Interviewer: What is the target?

Designer: A BspA family leucine-rich repeat surface protein from Campylobacterales, possibly just one domain. The site spans a helix and neighbouring tyrosine-rich loops.

Interviewer: The target sequence is: MIKFLKKILSKKYHPKTKEELFDLIKNEEIHLSSIDTSSIVDMSYLFYYSKRKNFSGIEKWNVSNVKNMTSMFCGCKSFNQPLNEWNVSNVKDMYGMFEDCDNFNQRLNGFNVAN

The starting antibody Fv is: VH: EVQLVQSGAEVKKPGASVKVSCEASGYTFLHIIINWVRQATGQGPEWMGWMFEAYENAGYAQKFQGRVTLTGDTSISTAYMELSSLRSEDTAVYYCARPLDDQETPLFGGFALWGRGTLVTVSS VL: DIVMTQSPSILSASVGDRVTITCRASQTIKLYLAWYQQKPAEAPKLLIYKASNLSSGVPSRFSGSGSGTEFTLTISSLQPDDFGIYYCQQAKGAYFNFGQGTKVEIK

Structure prediction before any mutation:
Amino acid sequence: MIKFLKKILSKKYHPKTKEELFDLIKNEEIHLSSIDTSSIVDMSYLFYYSKRKNFSGIEKWNVSNVKNMTSMFCGCKSFNQPLNEWNVSNVKDMYGMFEDCDNFNQRLNGFNVAN
Amino acid sequence: EVQLVQSGAEVKKPGASVKVSCEASGYTFLHIIINWVRQATGQGPEWMGWMFEAYENAGYAQKFQGRVTLTGDTSISTAYMELSSLRSEDTAVYYCARPLDDQETPLFGGFALWGRGTLVTVSS
Amino acid sequence: DIVMTQSPSILSASVGDRVTITCRASQTIKLYLAWYQQKPAEAPKLLIYKASNLSSGVPSRFSGSGSGTEFTLTISSLQPDDFGIYYCQQAKGAYFNFGQGTKVEIK
């Protein structure tokens, strides 16, 4: 019972579409770890030239159903979160994902580097 | 059918401002990046910048930094380009344009869709 | 900040000729290059994206090649409809600078 309630309360937001996910991440008062991303298949340009400074919690996102990450972090000058635990096995396109990420310095074990 | 519909021609005096609109039909406006390109008679196109409504964010070509403002209004699916401190050299056709429409190549395939252009004439 | 330089500036050719236009980038742009055709009083029309991919509805006599800093547009057999001005465009990152153009005109 307590485990079930903790699991429900650990994720506050459950976006079903890319548009709903955009609305949530535009509000920087919403911590990224509170977002259940398991229903999202397309994350292309999700943070394209975003001015966000705090990406904490993004490493906890479930991306196992994502097929497209094209330009996802393109232009994120301050982005440097570890993504090594992401399951990207269904991603078909990562073109330009980290283009213009000046401070990105993380190992991407298990990533298929496209281009 | 997807389209970019631009506002009509404008005539302005030097020192004024102009605001050109570009209405996107057949899209979810929030998910697209609109680019602006101008072209003076007898010259090549000049890329001016892009606007991404999802973050209320824009990027500008260095030549236009400080004079151009790119904005959008999601409620009417419309992007705007405003150019201030107009000079005679700003007389040109102004286009809105976007990359390929499919989900697989949204940002890296050049501009497949163009508005018809808006002539802005700056004369004293 | 990337400068795109086309050559030649003007190319005189006859119907049936093989036409080659070159575009050089001042820095590597990998495969992020597009080619456009423009006719008088019209918006540019996308021909090639990602250096070598034909845009929808573009005739197969058009082809693109190259990577890094040097790119080529080829028209294998020039047709009357192909006279006009051709532009290359870098599409790397968030900047989309055009070349100065190549006019293809009747010899």

How should I read the results?

Designer: Structures and outcomes alike are computed, with nothing measured. H: and L: mark the heavy and light chains, each numbered sequentially; unprefixed residues are the target's. Each variant is compared with the reference, the best design so far.

Interviewer: Is H:glutamine 103 to glycine worth pursuing?

Designer: Not for predicted binding, which is unchanged. This CDR-H3 residue loses its backbone hydrogen bond to Asn68, apparently a dispensable link.

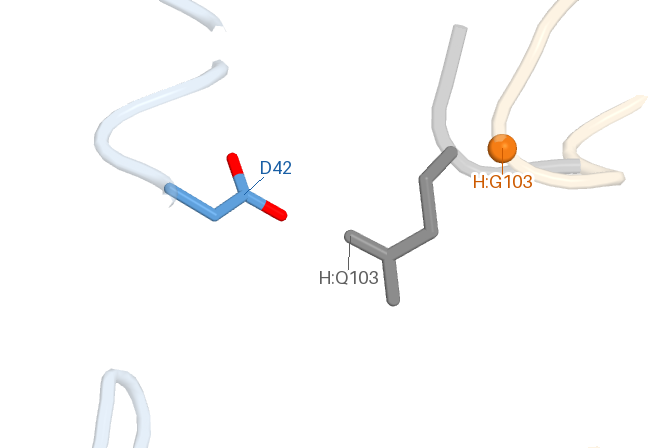
H:glutamine 103 to glycine beside Asp42, with the old side chain gray, the new orange and the target blue. Each close-up shows one of several predicted models, with close polar atoms joined by dashes; some don't hold up in repeat predictions, and the text doesn't count them.

Interviewer: Does H:phenylalanine 108 to glycine hold on more tightly?

Designer: Seemingly not; the modelled grip stays similar. The CDR-H3 ring rests against Thr70 and Tyr95, whereas glycine makes a backbone hydrogen bond to Tyr45, which may compensate.

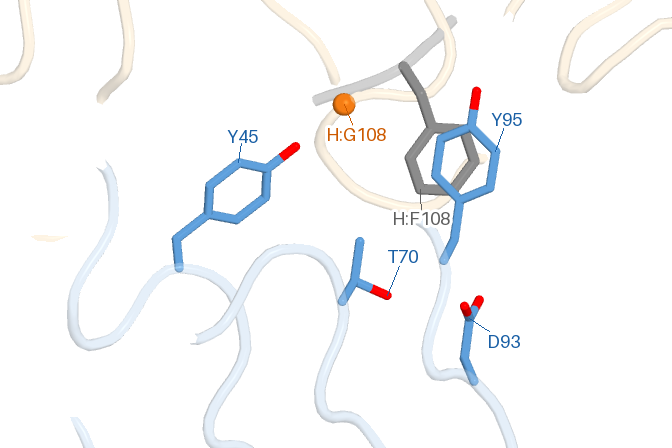
H:phenylalanine 108 to glycine, with Tyr45, Thr70, Asp93 and Tyr95.

Interviewer: Does H:glutamate 104 to asparagine, with H:leucine 107 to valine, leave binding intact?

Designer: Yes, essentially untouched in the prediction. In CDR-H3, H:Glu104 only grazes Asn68 and Asp93, while H:Leu107 meets Tyr48. Neither replacement keeps a steady contact, suggesting these carry little load.

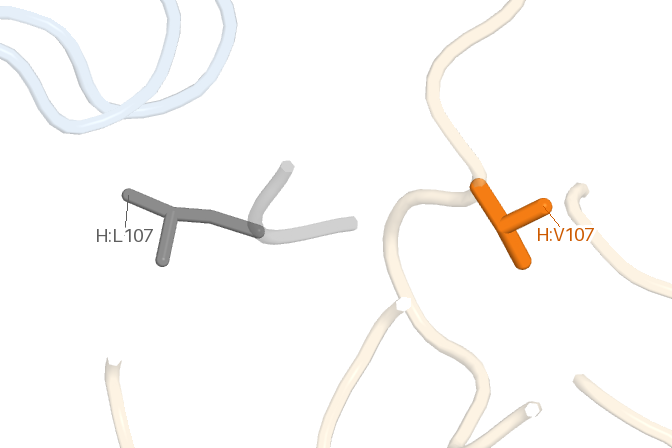
H:leucine 107 to valine, the old binder laid onto the new pose, with no target residue close enough to draw.

Interviewer: Does H:alanine 54 to glutamate make a better binder?

Designer: No, a worse one by prediction. This CDR-H2 alanine lies against Phe22, and the variant cannot be placed reliably. A charged group probably suits that hydrophobic ring poorly.

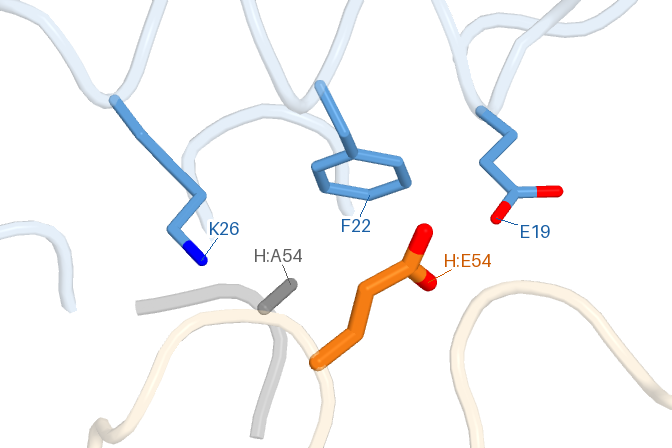
H:alanine 54 to glutamate, laid onto the earlier pose, with Glu19, Phe22 and Lys26.

Interviewer: Real talk, is H:leucine 30 to tyrosine bad news?

Designer: No, it's neutral for predicted binding. The CDR-H1 leucine leans on Glu19; tyrosine merely brushes Lys18 and Glu19, so its extra bulk seems to find little use.

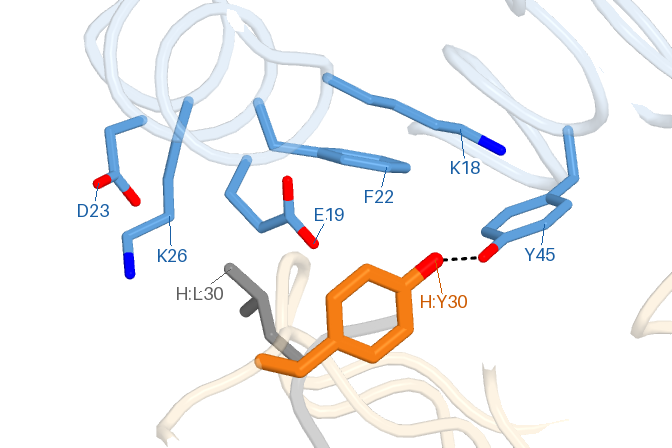
H:leucine 30 to tyrosine, with nearby residues including Lys18, Glu19 and Phe22.

Interviewer: Does L:lysine 50 to arginine make the binder stickier?

Designer: No, about equally sticky in the model. The CDR-L2 lysine skims Tyr95, while arginine sits against it and forms a salt bridge with Asp93. The contacts don't explain why that brings no gain.

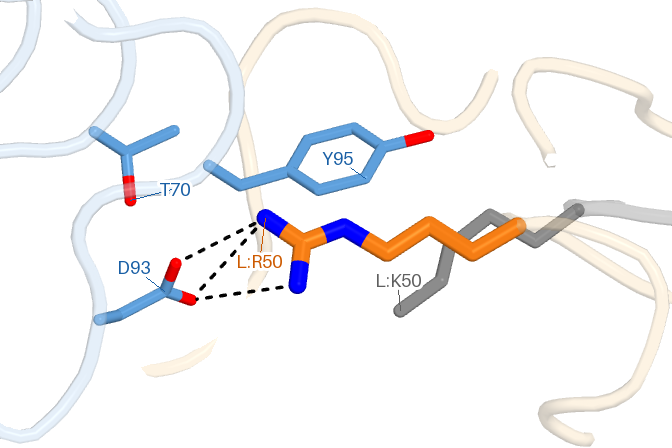
L:lysine 50 to arginine, with Thr70, Asp93 and Tyr95.

Interviewer: Is L:glycine 93 to tyrosine worth pursuing?

Designer: No, it's predicted to bind worse. This CDR-L3 glycine lightly touches Tyr48, Tyr49 and Glu99, and tyrosine leaves the docking uncertain. Perhaps there is no room for such a large ring.

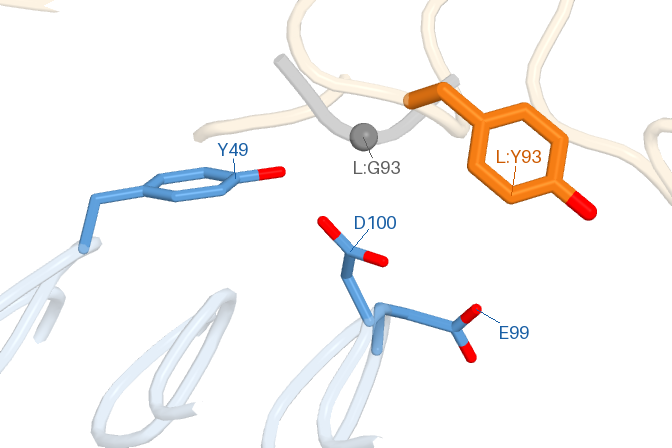
L:glycine 93 to tyrosine, with Tyr49, Glu99 and Asp100.

Interviewer: Does H:tryptophan 50 to aspartate grip more tightly?

Designer: Seemingly not; the predicted grip loosens. The CDR-H2 tryptophan covers Tyr48 and Tyr49, and with aspartate no dependable arrangement emerges. A small charged group presumably cannot replace that broad aromatic surface.

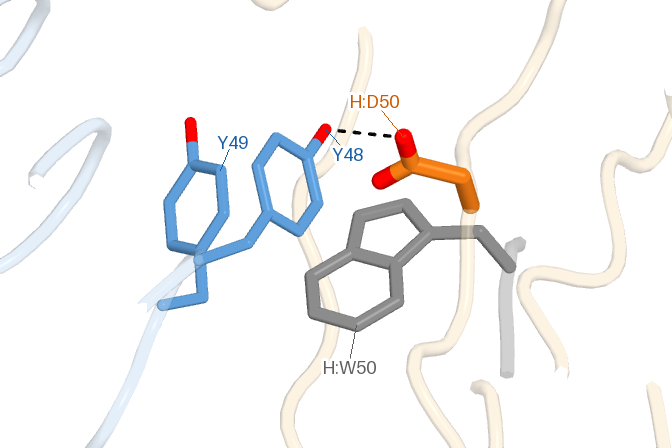
H:tryptophan 50 to aspartate, with Tyr48 and Tyr49.

Interviewer: Does H:alanine 54 to leucine leave binding intact?

Designer: Yes, and it greatly improves it in the prediction. Leucine keeps Phe22 and reaches Lys26. Along CDR-H2, H:Tyr55 gains contact with Tyr48, H:Glu56 makes a backbone hydrogen bond to Lys51, and H:Asn57 settles against Lys51. Given the glutamate result, added hydrophobic bulk is probably what seats the loop. This becomes the reference.

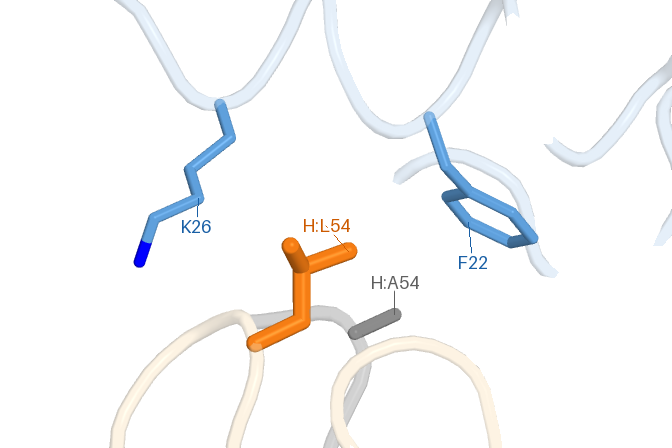
H:alanine 54 to leucine, with Phe22 and Lys26.

Interviewer: Does H:phenylalanine 52 to asparagine make a better binder?

Designer: No, a far worse one by prediction. The CDR-H2 ring nestles among Phe22, Tyr45 and Tyr48; asparagine offers only a hydrogen bond to the Tyr48 backbone. L:Lys92 gains contact with Glu99, but H:Ile33 loses Tyr45, H:Tyr55 loses Tyr48, and H:Glu56 loses its bond to Lys51. The ring seems to anchor its neighbours too.

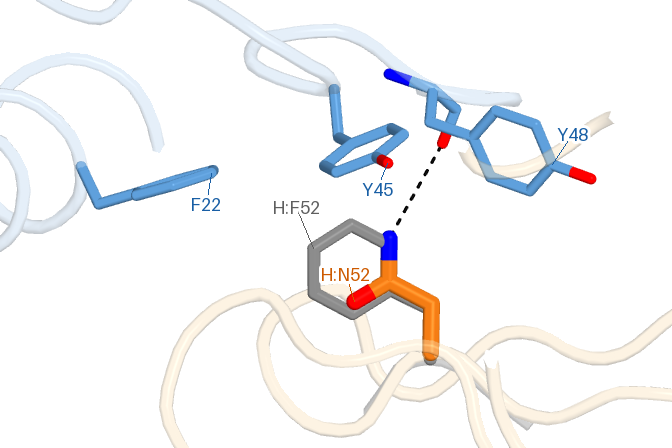
H:phenylalanine 52 to asparagine, with Phe22, Tyr45 and Tyr48.

Interviewer: Is H:asparagine 57 to aspartate bad news?

Designer: Yes, predicted binding suffers badly. This CDR-H2 asparagine hydrogen-bonds to the Tyr49 backbone and touches Lys51; the variant has no trustworthy placement. Aspartate's side chain cannot donate a hydrogen bond, which may outweigh any attraction to the lysine.

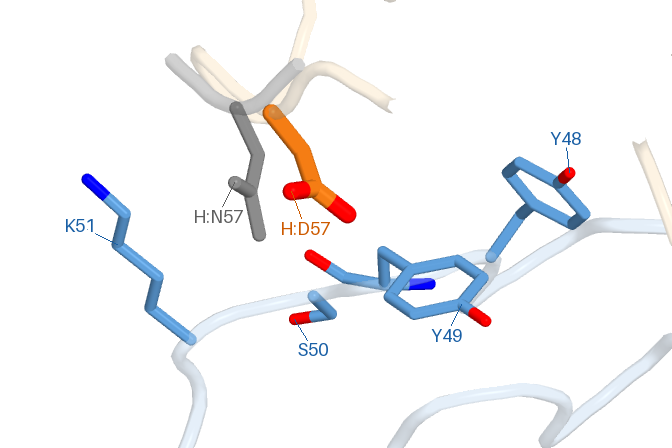
H:asparagine 57 to aspartate, laid onto the earlier pose, with Tyr48, Tyr49, Ser50 and Lys51.

Interviewer: Does H:glutamine 103 to leucine, with L:tyrosine 32 to arginine, make it stickier?

Designer: No, far less sticky in the model. In the reference, H:Gln103 only grazes Val41, Asp42 and Asn68, while L:Tyr32 in CDR-L1 hydrogen-bonds to Asp93 and lies against Tyr95. The variant's position is unresolved. Losing the tyrosine is the likelier cause, but neither swap is isolated.

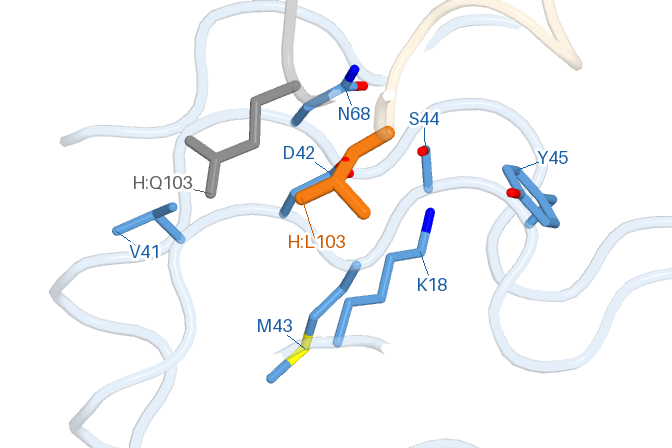
H:glutamine 103 to leucine, laid onto the earlier pose, with nearby residues including Val41, Asp42 and Asn68.

Interviewer: Is H:phenylalanine 108 to alanine, with L:glycine 93 to proline, worth pursuing?

Designer: Yes, it's predicted to bind better. Alanine gives up the ring's contacts with Ser71 and Tyr95. Proline trades glycine's backbone hydrogen bond to Tyr48 for contact with Tyr95, and H:Gln103 regains its backbone bond to Asn68. Compact, rigid proline may fit where tyrosine seemingly cannot, though neither swap can take sole credit. Both enter the reference.

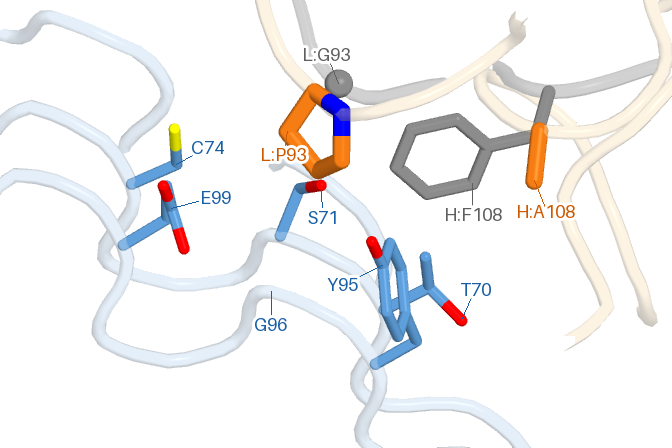
L:glycine 93 to proline and H:phenylalanine 108 to alanine, with nearby residues including Ser71, Tyr95 and Glu99.

Interviewer: Does H:histidine 31 to tyrosine hold on more tightly?

Designer: Seemingly yes, in the prediction. The CDR-H1 histidine touches Glu19 and Phe22 and hydrogen-bonds to Asp23. Tyrosine keeps all that and also presses against Asp23, probably covering the helix more fully. It joins the reference.

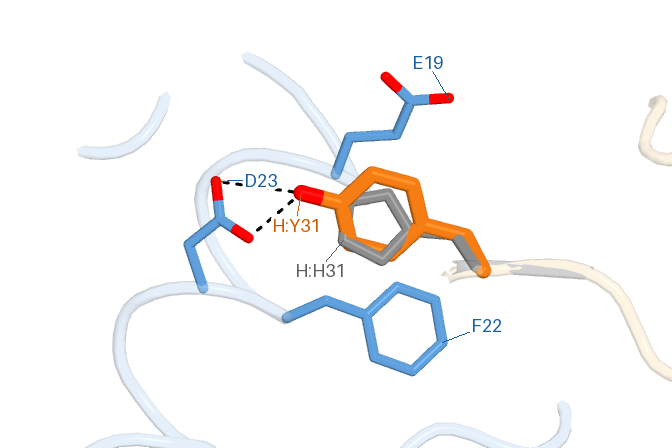
H:histidine 31 to tyrosine, with Glu19, Phe22 and Asp23.

Interviewer: Does H:tyrosine 31 to methionine leave binding intact?

Designer: No, it severely impairs predicted binding. Methionine touches Lys18, Glu19 and Phe22 but loses Asp23. Although H:Ala108 picks up Tyr95, L:Lys30 loses it, and L:Tyr32 loses its bond to Asp93. Histidine and tyrosine both offer a ring that can donate a hydrogen bond, which this spot appears to prefer.

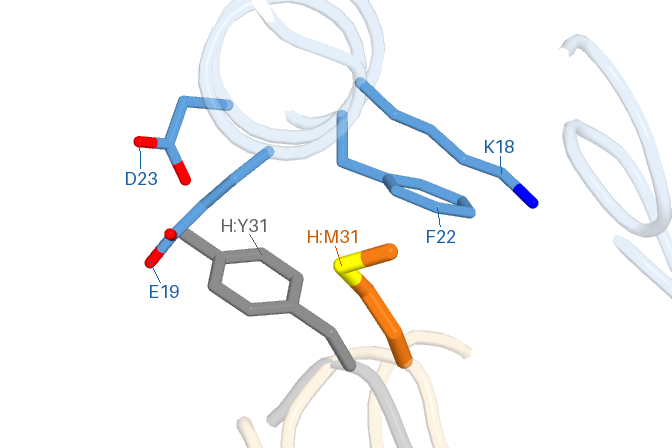
H:tyrosine 31 to methionine, with Lys18, Glu19, Phe22 and Asp23.

Interviewer: Which design is best overall?

Designer: The one carrying H:Tyr31, H:Leu54, H:Ala108 and L:Pro93. It is predicted to bind far better than the start, with a confidently modelled interface.

Its sequence is: VH: EVQLVQSGAEVKKPGASVKVSCEASGYTFLYIIINWVRQATGQGPEWMGWMFELYENAGYAQKFQGRVTLTGDTSISTAYMELSSLRSEDTAVYYCARPLDDQETPLAGGFALWGRGTLVTVSS VL: DIVMTQSPSILSASVGDRVTITCRASQTIKLYLAWYQQKPAEAPKLLIYKASNLSSGVPSRFSGSGSGTEFTLTISSLQPDDFGIYYCQQAKPAYFNFGQGTKVEIK

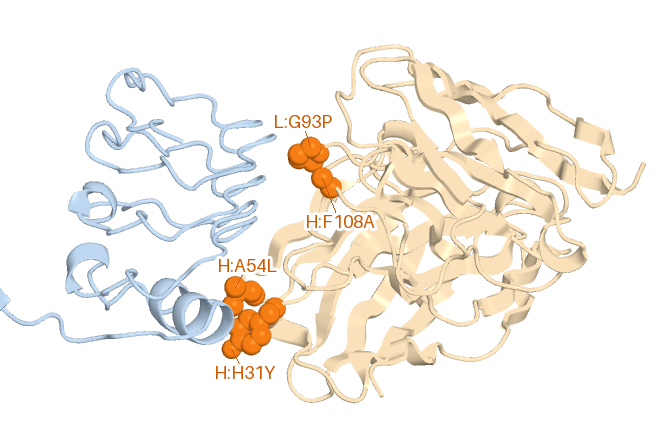
The final complex, target pale blue and binder pale orange, with side chains that differ from the start as orange spheres.

Interviewer: So what does this target want?

Designer: The predictions favor aromatic and hydrophobic cover from CDR-H2: H:Trp50 over Tyr48 and Tyr49, H:Phe52 among Phe22, Tyr45 and Tyr48, and H:Leu54 between Phe22 and Lys26. They also favor well-placed hydrogen-bond donors, with H:Asn57 at the Tyr49 backbone and H:Tyr31 at Asp23. Around Tyr95, they support keeping L:Tyr32 and pairing L:Pro93 with H:Ala108, though that evidence comes from combined swaps.

They disfavor acids at H:50, H:54 and H:57, a small polar residue at H:52, methionine at H:31 and a bulky aromatic at L:93. The CDR-H3 contacts appear more forgiving, and an added salt bridge alone need not improve predicted binding.